Side-chain swaps in a minibinder against plu4003

A phenylalanine on a helix of UPF0102 protein plu4003, from Photorhabdus laumondii subsp. laumondii, sits at the centre of the site covered by this 66-residue minibinder. All structures and statements about binding here come from computation, not experiment.

Target sequence: MKIKKLTSYLLGRNYEAQAKLFLQKQGLSFIAANVKVHGGEIDLIMKDKQTWVFIEVRFRKSGQYGDALATITRSKRKKLLHAAAVWLFQRGECFETSSCRFDICAITGQQFEWLQNAFNQNEFTR

Starting binder: DLSKLTEEAIELIEKGDLKSLKRAINIALELYLKAVANPEKYGGEESYYILLGGKAMKLKKELENQ

The two are predicted to dock like this:
Amino acid sequence: MKIKKLTSYLLGRNYEAQAKLFLQKQGLSFIAANVKVHGGEIDLIMKDKQTWVFIEVRFRKSGQYGDALATITRSKRKKLLHAAAVWLFQRGECFETSSCRFDICAITGQQFEWLQNAFNQNEFTR
Amino acid sequence: DLSKLTEEAIELIEKGDLKSLKRAINIALELYLKAVANPEKYGGEESYYILLGGKAMKLKKELENQ
């Protein structure tokens, strides 16, 4: 059995770890996974040069390809924005003083779709 | 009751020097931590304290860039 396939099998139920490995290959640096704050959680936090990247990781069966990236609910976006705001605040930063963005990493079978800047922090105050 | 501590942070932000802004940021963190520790009394106020701290952080960064 090839190391690549065995690694995928052992990580099959940990989609955050799969997204982390994929995004590290794209040049992002790992910061944290499964971050829980009061009132929210963040699947994955990475860094792209000086930019904090807050990532929602989605798993989809192959029959659901394409649709789920477009339909992150407003409630889920608000929870992620809140969690990111809290996480930054605890580090002495905020959306106004920091470079940050919100990405979606969708996993469909063995395929990765990476939507950069899926939404922005302007929704935090709405 | 967090109103006195909130007023202190606001006064420090209005004073606007770096020392005052650093202290206001620390007070905003304390307010946030107290609010999450008692959600029955302060639930929903957490976002206000984050925004208060963010205002102080923004002003501090602006002074540091002068």
């Amino acid at each position: 059995m090839k190391i690549k396939k065995l690694t995928s099998y052992l990580l099959g139920r940990n989609y955050e770890a799969q997204a982390k490995l994929f995004l590290q290959k794209q040049g992002l640096s790992f910061i944290a996974a499964n971050v829980k704050v009061h009132g929210g959680e963040i699947d994955l936090i990475m860094k792209d040069k000086q930019t904090w990247v807050f990532i929602e990781v989605r798993f989809r069966k192959s029959g659901q390809y394409g649709d789920a990236l477009a339909t992150i609910t407003r409630s889920k976006r608000k929870k992620l924005l809140h969690a990111a705001a809290v996480w930054l605040f605890q580090r002495g930063e905020c959306f106004e003083t920091s470079s940050c963005r919100f990405d979606i990493c969708a996993i469909t079978g063995q395929q990765f779709e990476w939507l950069q800047n899926a939404f922005n922090q302007n929704e935090f105050t709405r | 009751d967090l109103s006195k501590l909130t007023e202190e942070a606001i006064e420090l932000i209005e004073k606007g020097d770096l020392k005052s802004l650093k202290r206001a940021i620390n007070i905003a963190l304390e307010l946030y931590l107290k609010a999450v520790a008692n959600p029955e009394k302060y639930g929903g106020e957490e976002s206000y304290y984050i925004l208060l701290g963010g205002k102080a952080m923004k002003l501090k960064k602006e002074l540091e860039n002068q």

That phenylalanine is target F89. The starting binder surrounds it with A28, L29 and Y32 from helix 2, and I50 and M57 from helix 3. On one flank, binder V36 and E46 meet the target's loop residue H38. Elsewhere, helix 3 reaches target F124 and the stretch from G92 to T97. Each candidate is built on the running best and compared with it.

The first candidate is L51G, which removes a helix 3 leucine resting on target F124. Predicted affinity is about the same, and the start remains the running best. Glycine keeps no steady contact with the target, suggesting that the leucine's contact is worth little.

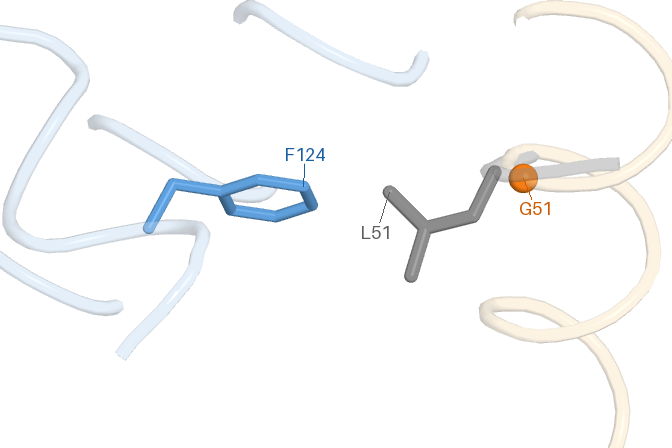
L51G beside target F124, with the old side chain in gray, the new one in orange and target residues in blue. Here and below, any dashes link polar atoms that lie close in one sampled model; the text counts only contacts that most of the models share.

The second candidate pairs S47K with M57I on helix 3. The serine grazes target H82, while the methionine lies across target F89, G92, E93 and C94. The modelled interaction gets stronger, and both swaps are carried forward. K47 only brushes target T125, and I57 trades F89 for target T97. Binder Y32 gains a hydrogen bond to target H82 and binder K58 reaches T97, while binder I50 leaves F89 and binder K61 loses its hydrogen bond to the T97 backbone. The less flexible isoleucine may suit this stretch, but neither swap can be credited alone.

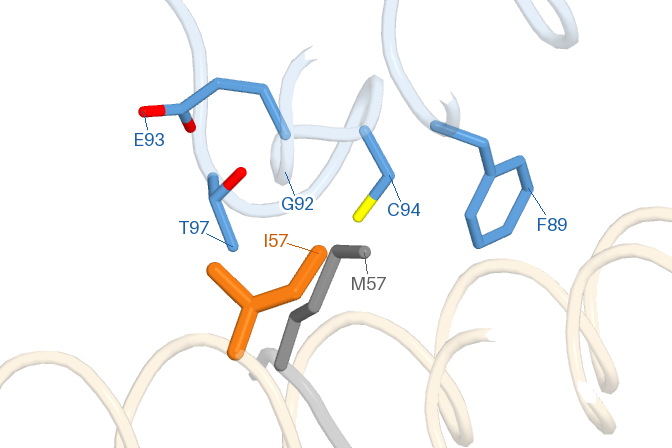
M57I with target F89, G92, E93, C94 and T97.

Next come L29Y on helix 2 and I50V on helix 3. In the running best, the leucine contacts target V86 and F89, and the isoleucine target C94 and F95. Predicted affinity hardly moves, so neither is kept. Y29 lies against target F89 and Q90, and V50 against target A85 and F89. Gains and losses elsewhere, including binder A28 leaving F89, may cancel out.

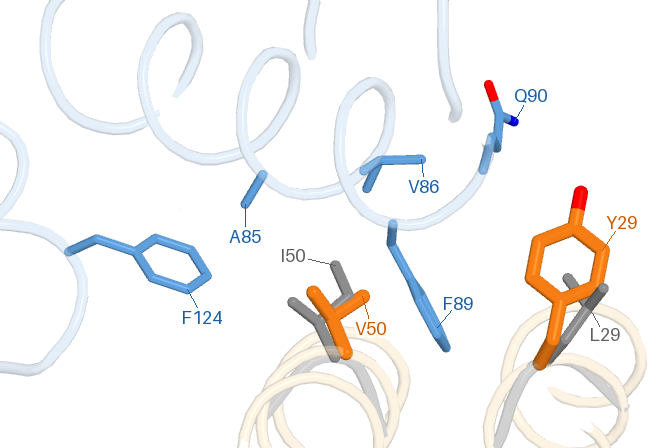
I50V and L29Y with target A85, V86, F89, Q90 and F124, the old binder overlaid on the new pose.

The fourth candidate combines I25T on helix 2 with G53S on helix 3. Both original residues lightly touch target F89, and the glycine also skims target C94. Predicted affinity decreases sharply, and the pair is dropped. No reliable pose emerges. Threonine may weaken hydrophobic packing, or serine may crowd a space that only glycine fits.

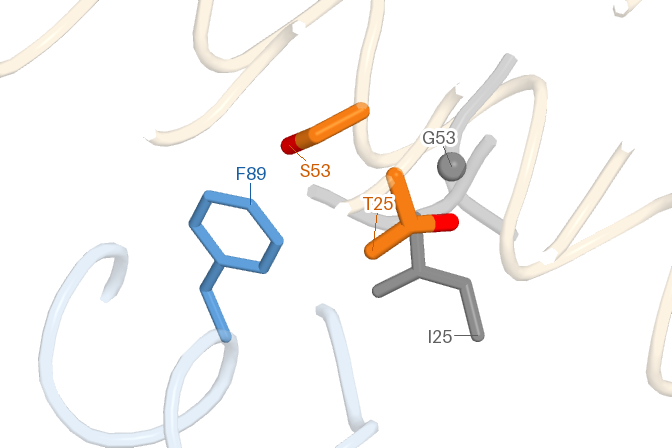
G53S and I25T near target F89.

A28M and L29H alter neighbours on helix 2, both touching target F89, with the leucine also on target V86. The modelled interaction is about as strong as before, and the running best stands. H29 stays against F89 and hydrogen bonds to its backbone, while M28 makes only glancing contact and binder Y32 loses its bond to target H82. Position 29 seems able to take several large side chains, although each was tried alongside another swap.

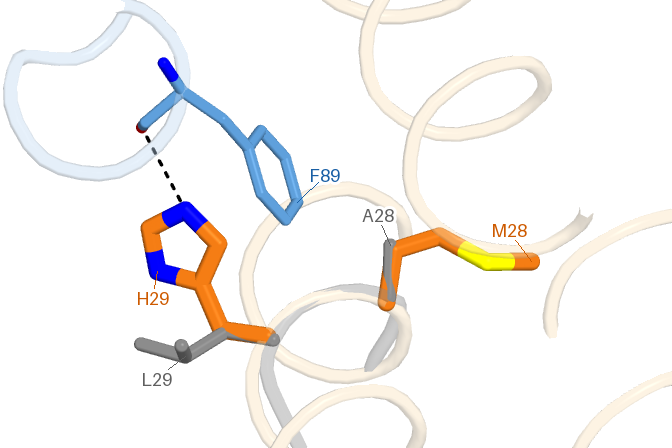
L29H and A28M around target F89, the old binder overlaid on the new pose.

I57P replaces the helix 3 isoleucine that covers target G92, E93, C94 and T97. The modelled interaction gets far weaker, so isoleucine stays. The binder can no longer be placed with confidence. Proline lacks the backbone amide hydrogen that a helix uses, and probably distorts the segment facing these residues.

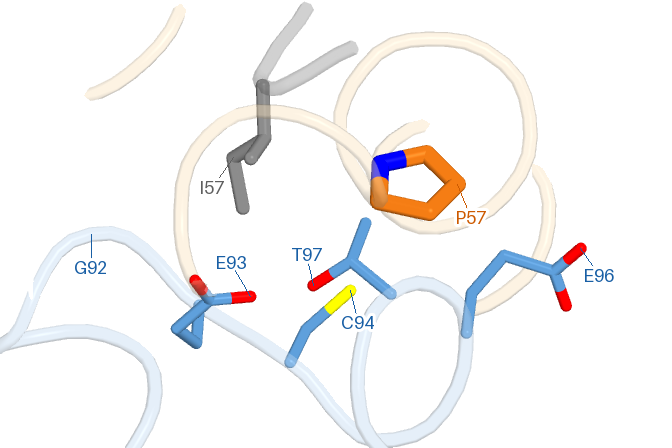
I57P overlaid on the earlier pose, with target G92, E93, C94, E96 and T97.

The seventh candidate, V36L, lengthens a helix 2 side chain that now sits against target H82. Predicted affinity decreases greatly, and valine is retained. There is no dependable pose to inspect. Since both residues are hydrophobic, the likely problem is shape, with leucine needing more room than this spot offers.

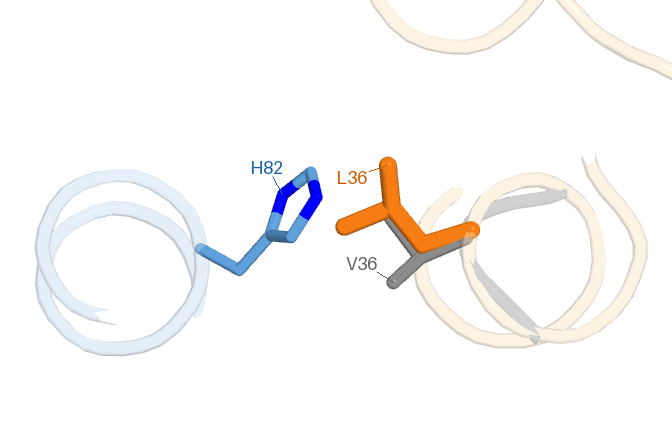
V36L overlaid on the earlier pose, beside target H82.

L33N puts a small polar residue on helix 2, where leucine leans on target H38. Predicted affinity increases, making this the running best. The asparagine has no steady target contact. Elsewhere, binder I50, L51 and K58 pick up target V86, F124 and E96 respectively, while binder Y32 loses its bond to target H82 and K58 leaves target T97. Removing the leucine may let helix 3 settle more favorably.

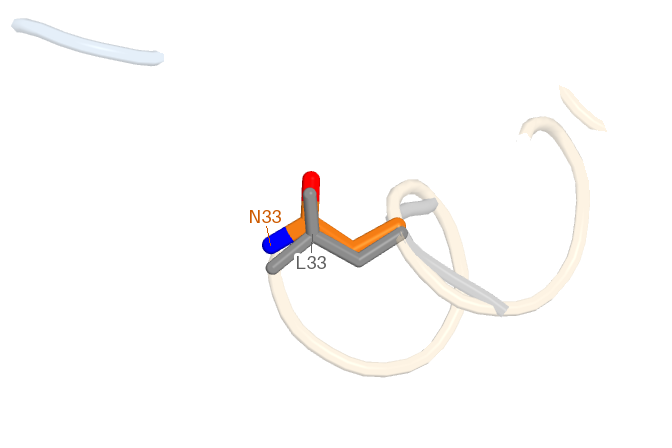
L33N, the old binder overlaid on the new pose, with no target residue near enough to draw.

The ninth candidate makes P39H and I50K on helix 3. The proline just reaches target H38, and the isoleucine now nestles among target A85, V86, F89 and F124. The modelled interaction gets much weaker, and both swaps are discarded. No trustworthy pose remains. Burying a lysine's charge in that hydrophobic patch is the likeliest cause, though the histidine may contribute.

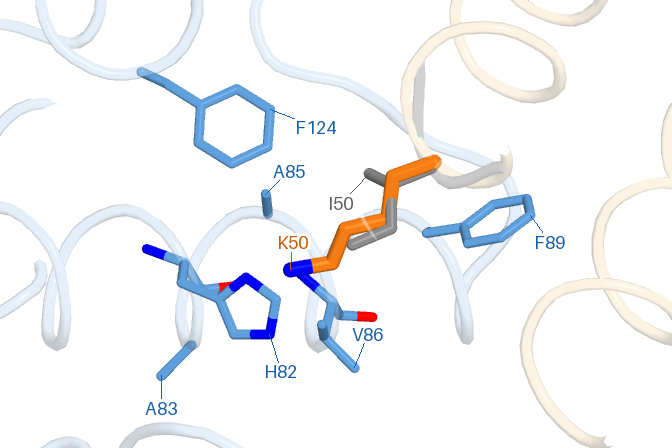
I50K overlaid on the earlier pose, with target H82, A83, A85, V86, F89 and F124.

Y32F removes the hydroxyl from the helix 2 ring lying on target V86 and F89. Predicted affinity decreases, so tyrosine stays. Phenylalanine keeps both contacts, but binder I50 loses target A85 and V86. The hydroxyl may help set how the binder sits, although it has no hydrogen bond to the target in the running best to explain this.

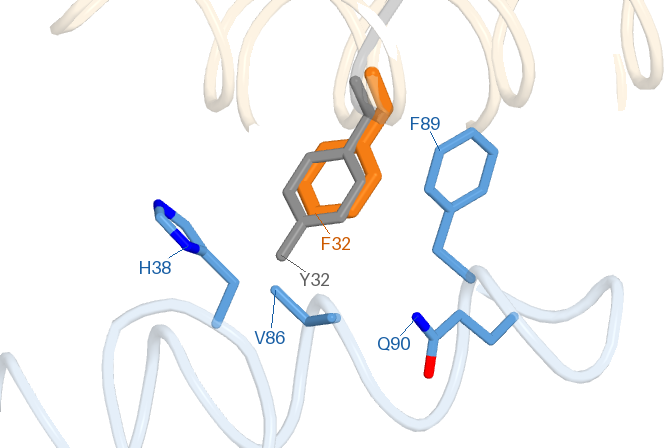
Y32F with target H38, V86, F89 and Q90.

P39N and K47V come together on helix 3. The proline grazes target H38, while the lysine now rests on target F124 and hydrogen bonds to its backbone. There is no clear change in predicted affinity, and the pair is not kept. N39 contacts H38 and hydrogen bonds to it, whereas V47 only skims target H82 and F124, and binder I50 loses target A85. A gain at one position may offset a loss at the other.

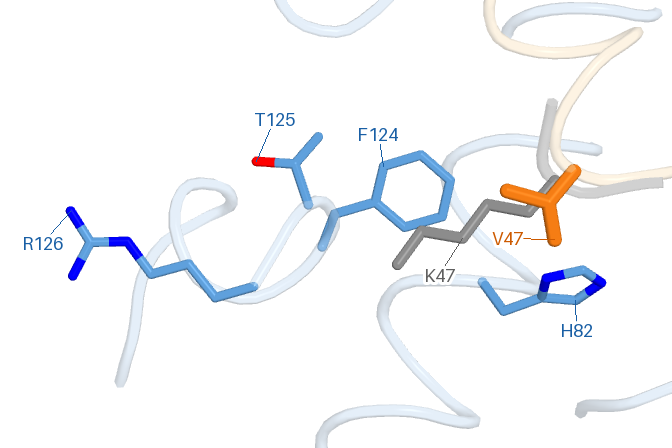
K47V with target H82, F124, T125 and R126.

The twelfth candidate is K61R, toward the end of helix 3, where lysine touches target T97. The modelled interaction holds level, leaving lysine in place. Arginine keeps the contact and adds a hydrogen bond to the T97 backbone. At the edge of an interface, such a bond may do little more than replace one with water.

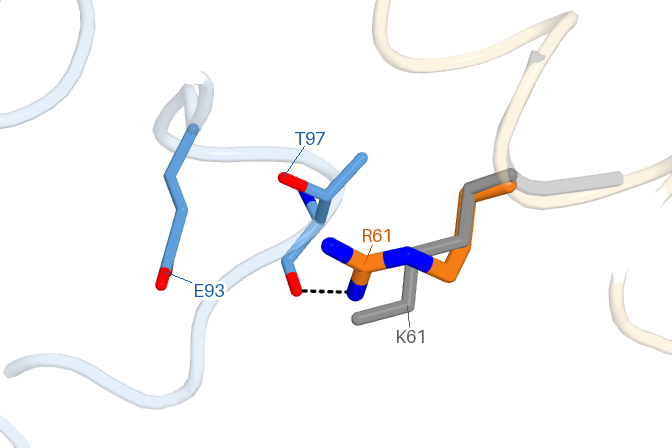
K61R with target E93 and T97.

I25V trims a methyl group from a helix 2 residue in marginal contact with target F89. The modelled interaction gets weaker, and isoleucine is retained. Valine still grazes F89, but binder I57 loses target T97. Position 25 may support the interface through packing within the binder, which would also fit the result of the candidate containing I25T.

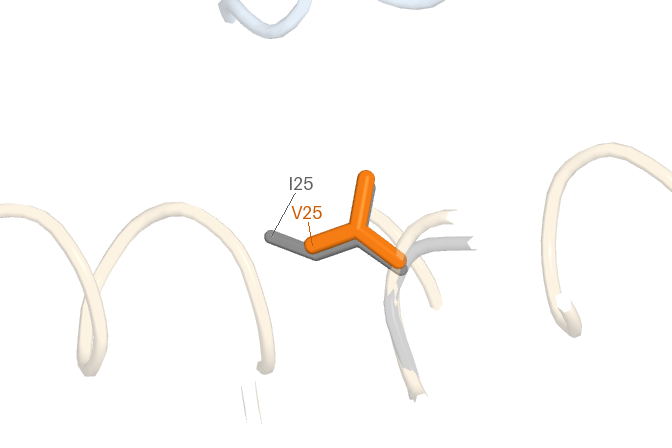
I25V, with no target residue near enough to draw.

I57A shortens the helix 3 side chain that now spans target F89, G92, E93, C94 and T97. Predicted affinity decreases, and the swap is dropped. Alanine manages only faint contact with G92 and T97. Because alanine suits a helix well, the loss probably reflects missing bulk against the target.

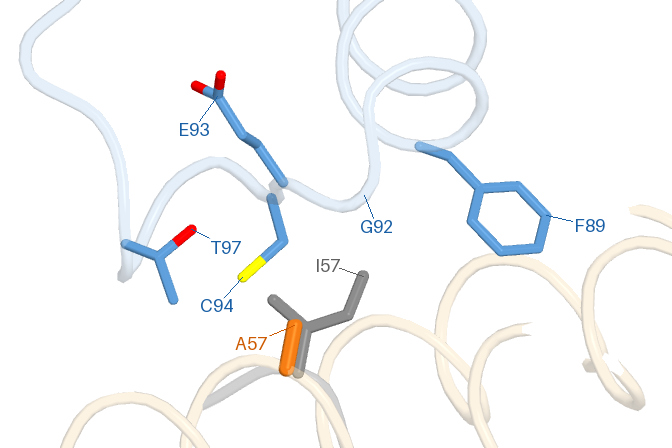
I57A with target F89, G92, E93, C94 and T97.

The fifteenth candidate, G54A, adds a methyl group where a helix 3 glycine scarcely reaches target C94. The modelled interaction gets stronger, and alanine joins the running best. It now sits against C94. The methyl probably fills a small gap, and replacing glycine may also steady the helix.

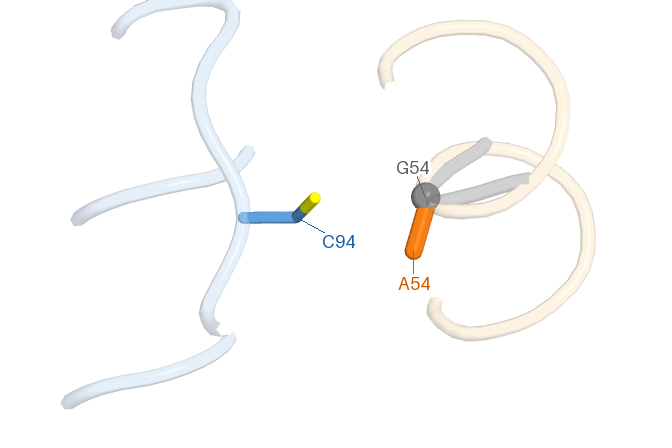
G54A beside target C94.

E46I replaces a helix 3 glutamate that at this stage only brushes target H38 and H82. Predicted affinity increases, and the swap is carried forward. Isoleucine rests against H38, and binder P39 closes onto that histidine too. A nonpolar surface against the ring seems more useful than a charge with no firm partner.

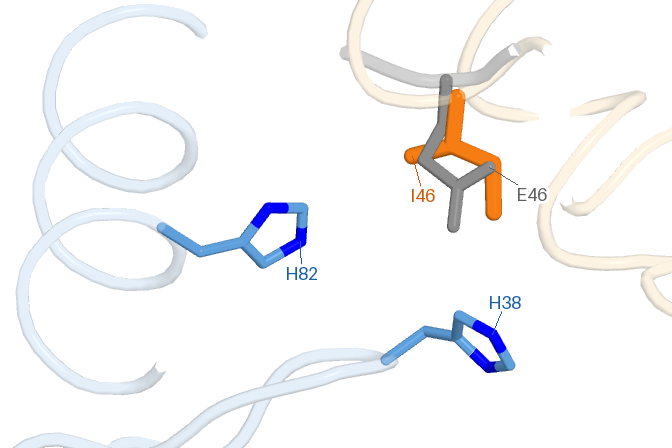
E46I with target H38 and H82.

L51V shortens the helix 3 leucine lying on target F124. Predicted affinity is essentially unchanged, and leucine stays. Valine barely reaches F124. As with glycine at this position, giving up the contact appears to cost little.

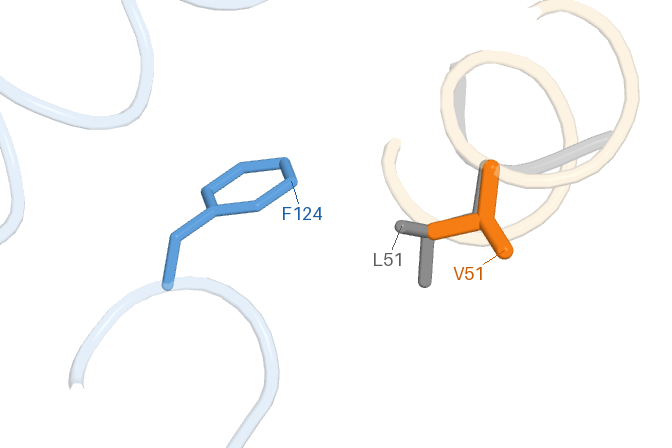
L51V beside target F124.

The best design overall is the sixteenth candidate, which carries L33N, E46I, S47K, G54A and M57I. Its predicted affinity is far higher than that of the start, and its interface is modelled with confidence.

Final binder: DLSKLTEEAIELIEKGDLKSLKRAINIALELYNKAVANPEKYGGEIKYYILLGAKAIKLKKELENQ

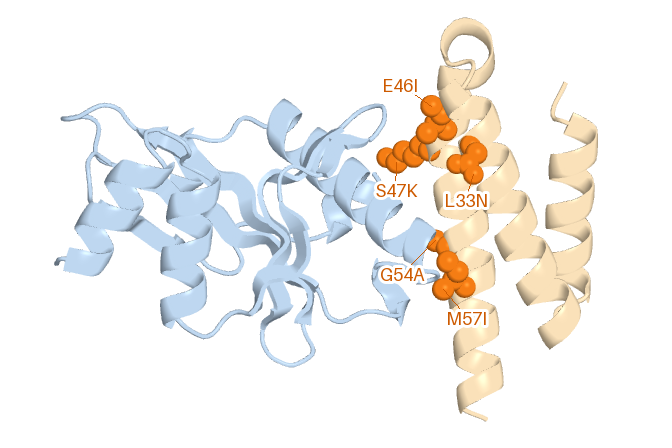
The whole final complex, with the target in pale blue, the binder in pale orange and side chains that differ from the start as orange spheres.

The predictions favor a hydrophobic centre around target F89, with binder Y32 on target V86 and F89, and binder I50 among target A85, V86, F89 and F124. Tyrosine is preferred to phenylalanine at 32, and isoleucine to valine at the supporting position 25. Along target G92 to C94, they favor a substantial nonpolar side chain at binder position 57 and alanine over glycine at 54. Near target H38, they favor isoleucine over glutamate at binder position 46 and asparagine over leucine at 33.

Binder positions 51 and 61 tolerate the swaps tried, and 29 appears permissive in paired swaps. Binder K47 bonds to the backbone of target F124, and binder K58 forms a salt bridge with target E96, but neither contact's value is isolated, and added hydrogen bonds do not reliably raise predicted affinity. The predictions argue against proline or alanine at binder position 57 and leucine at 36. With less certainty, because the swaps came in pairs, they also argue against a charge at 50 and polar side chains at 25 and 53.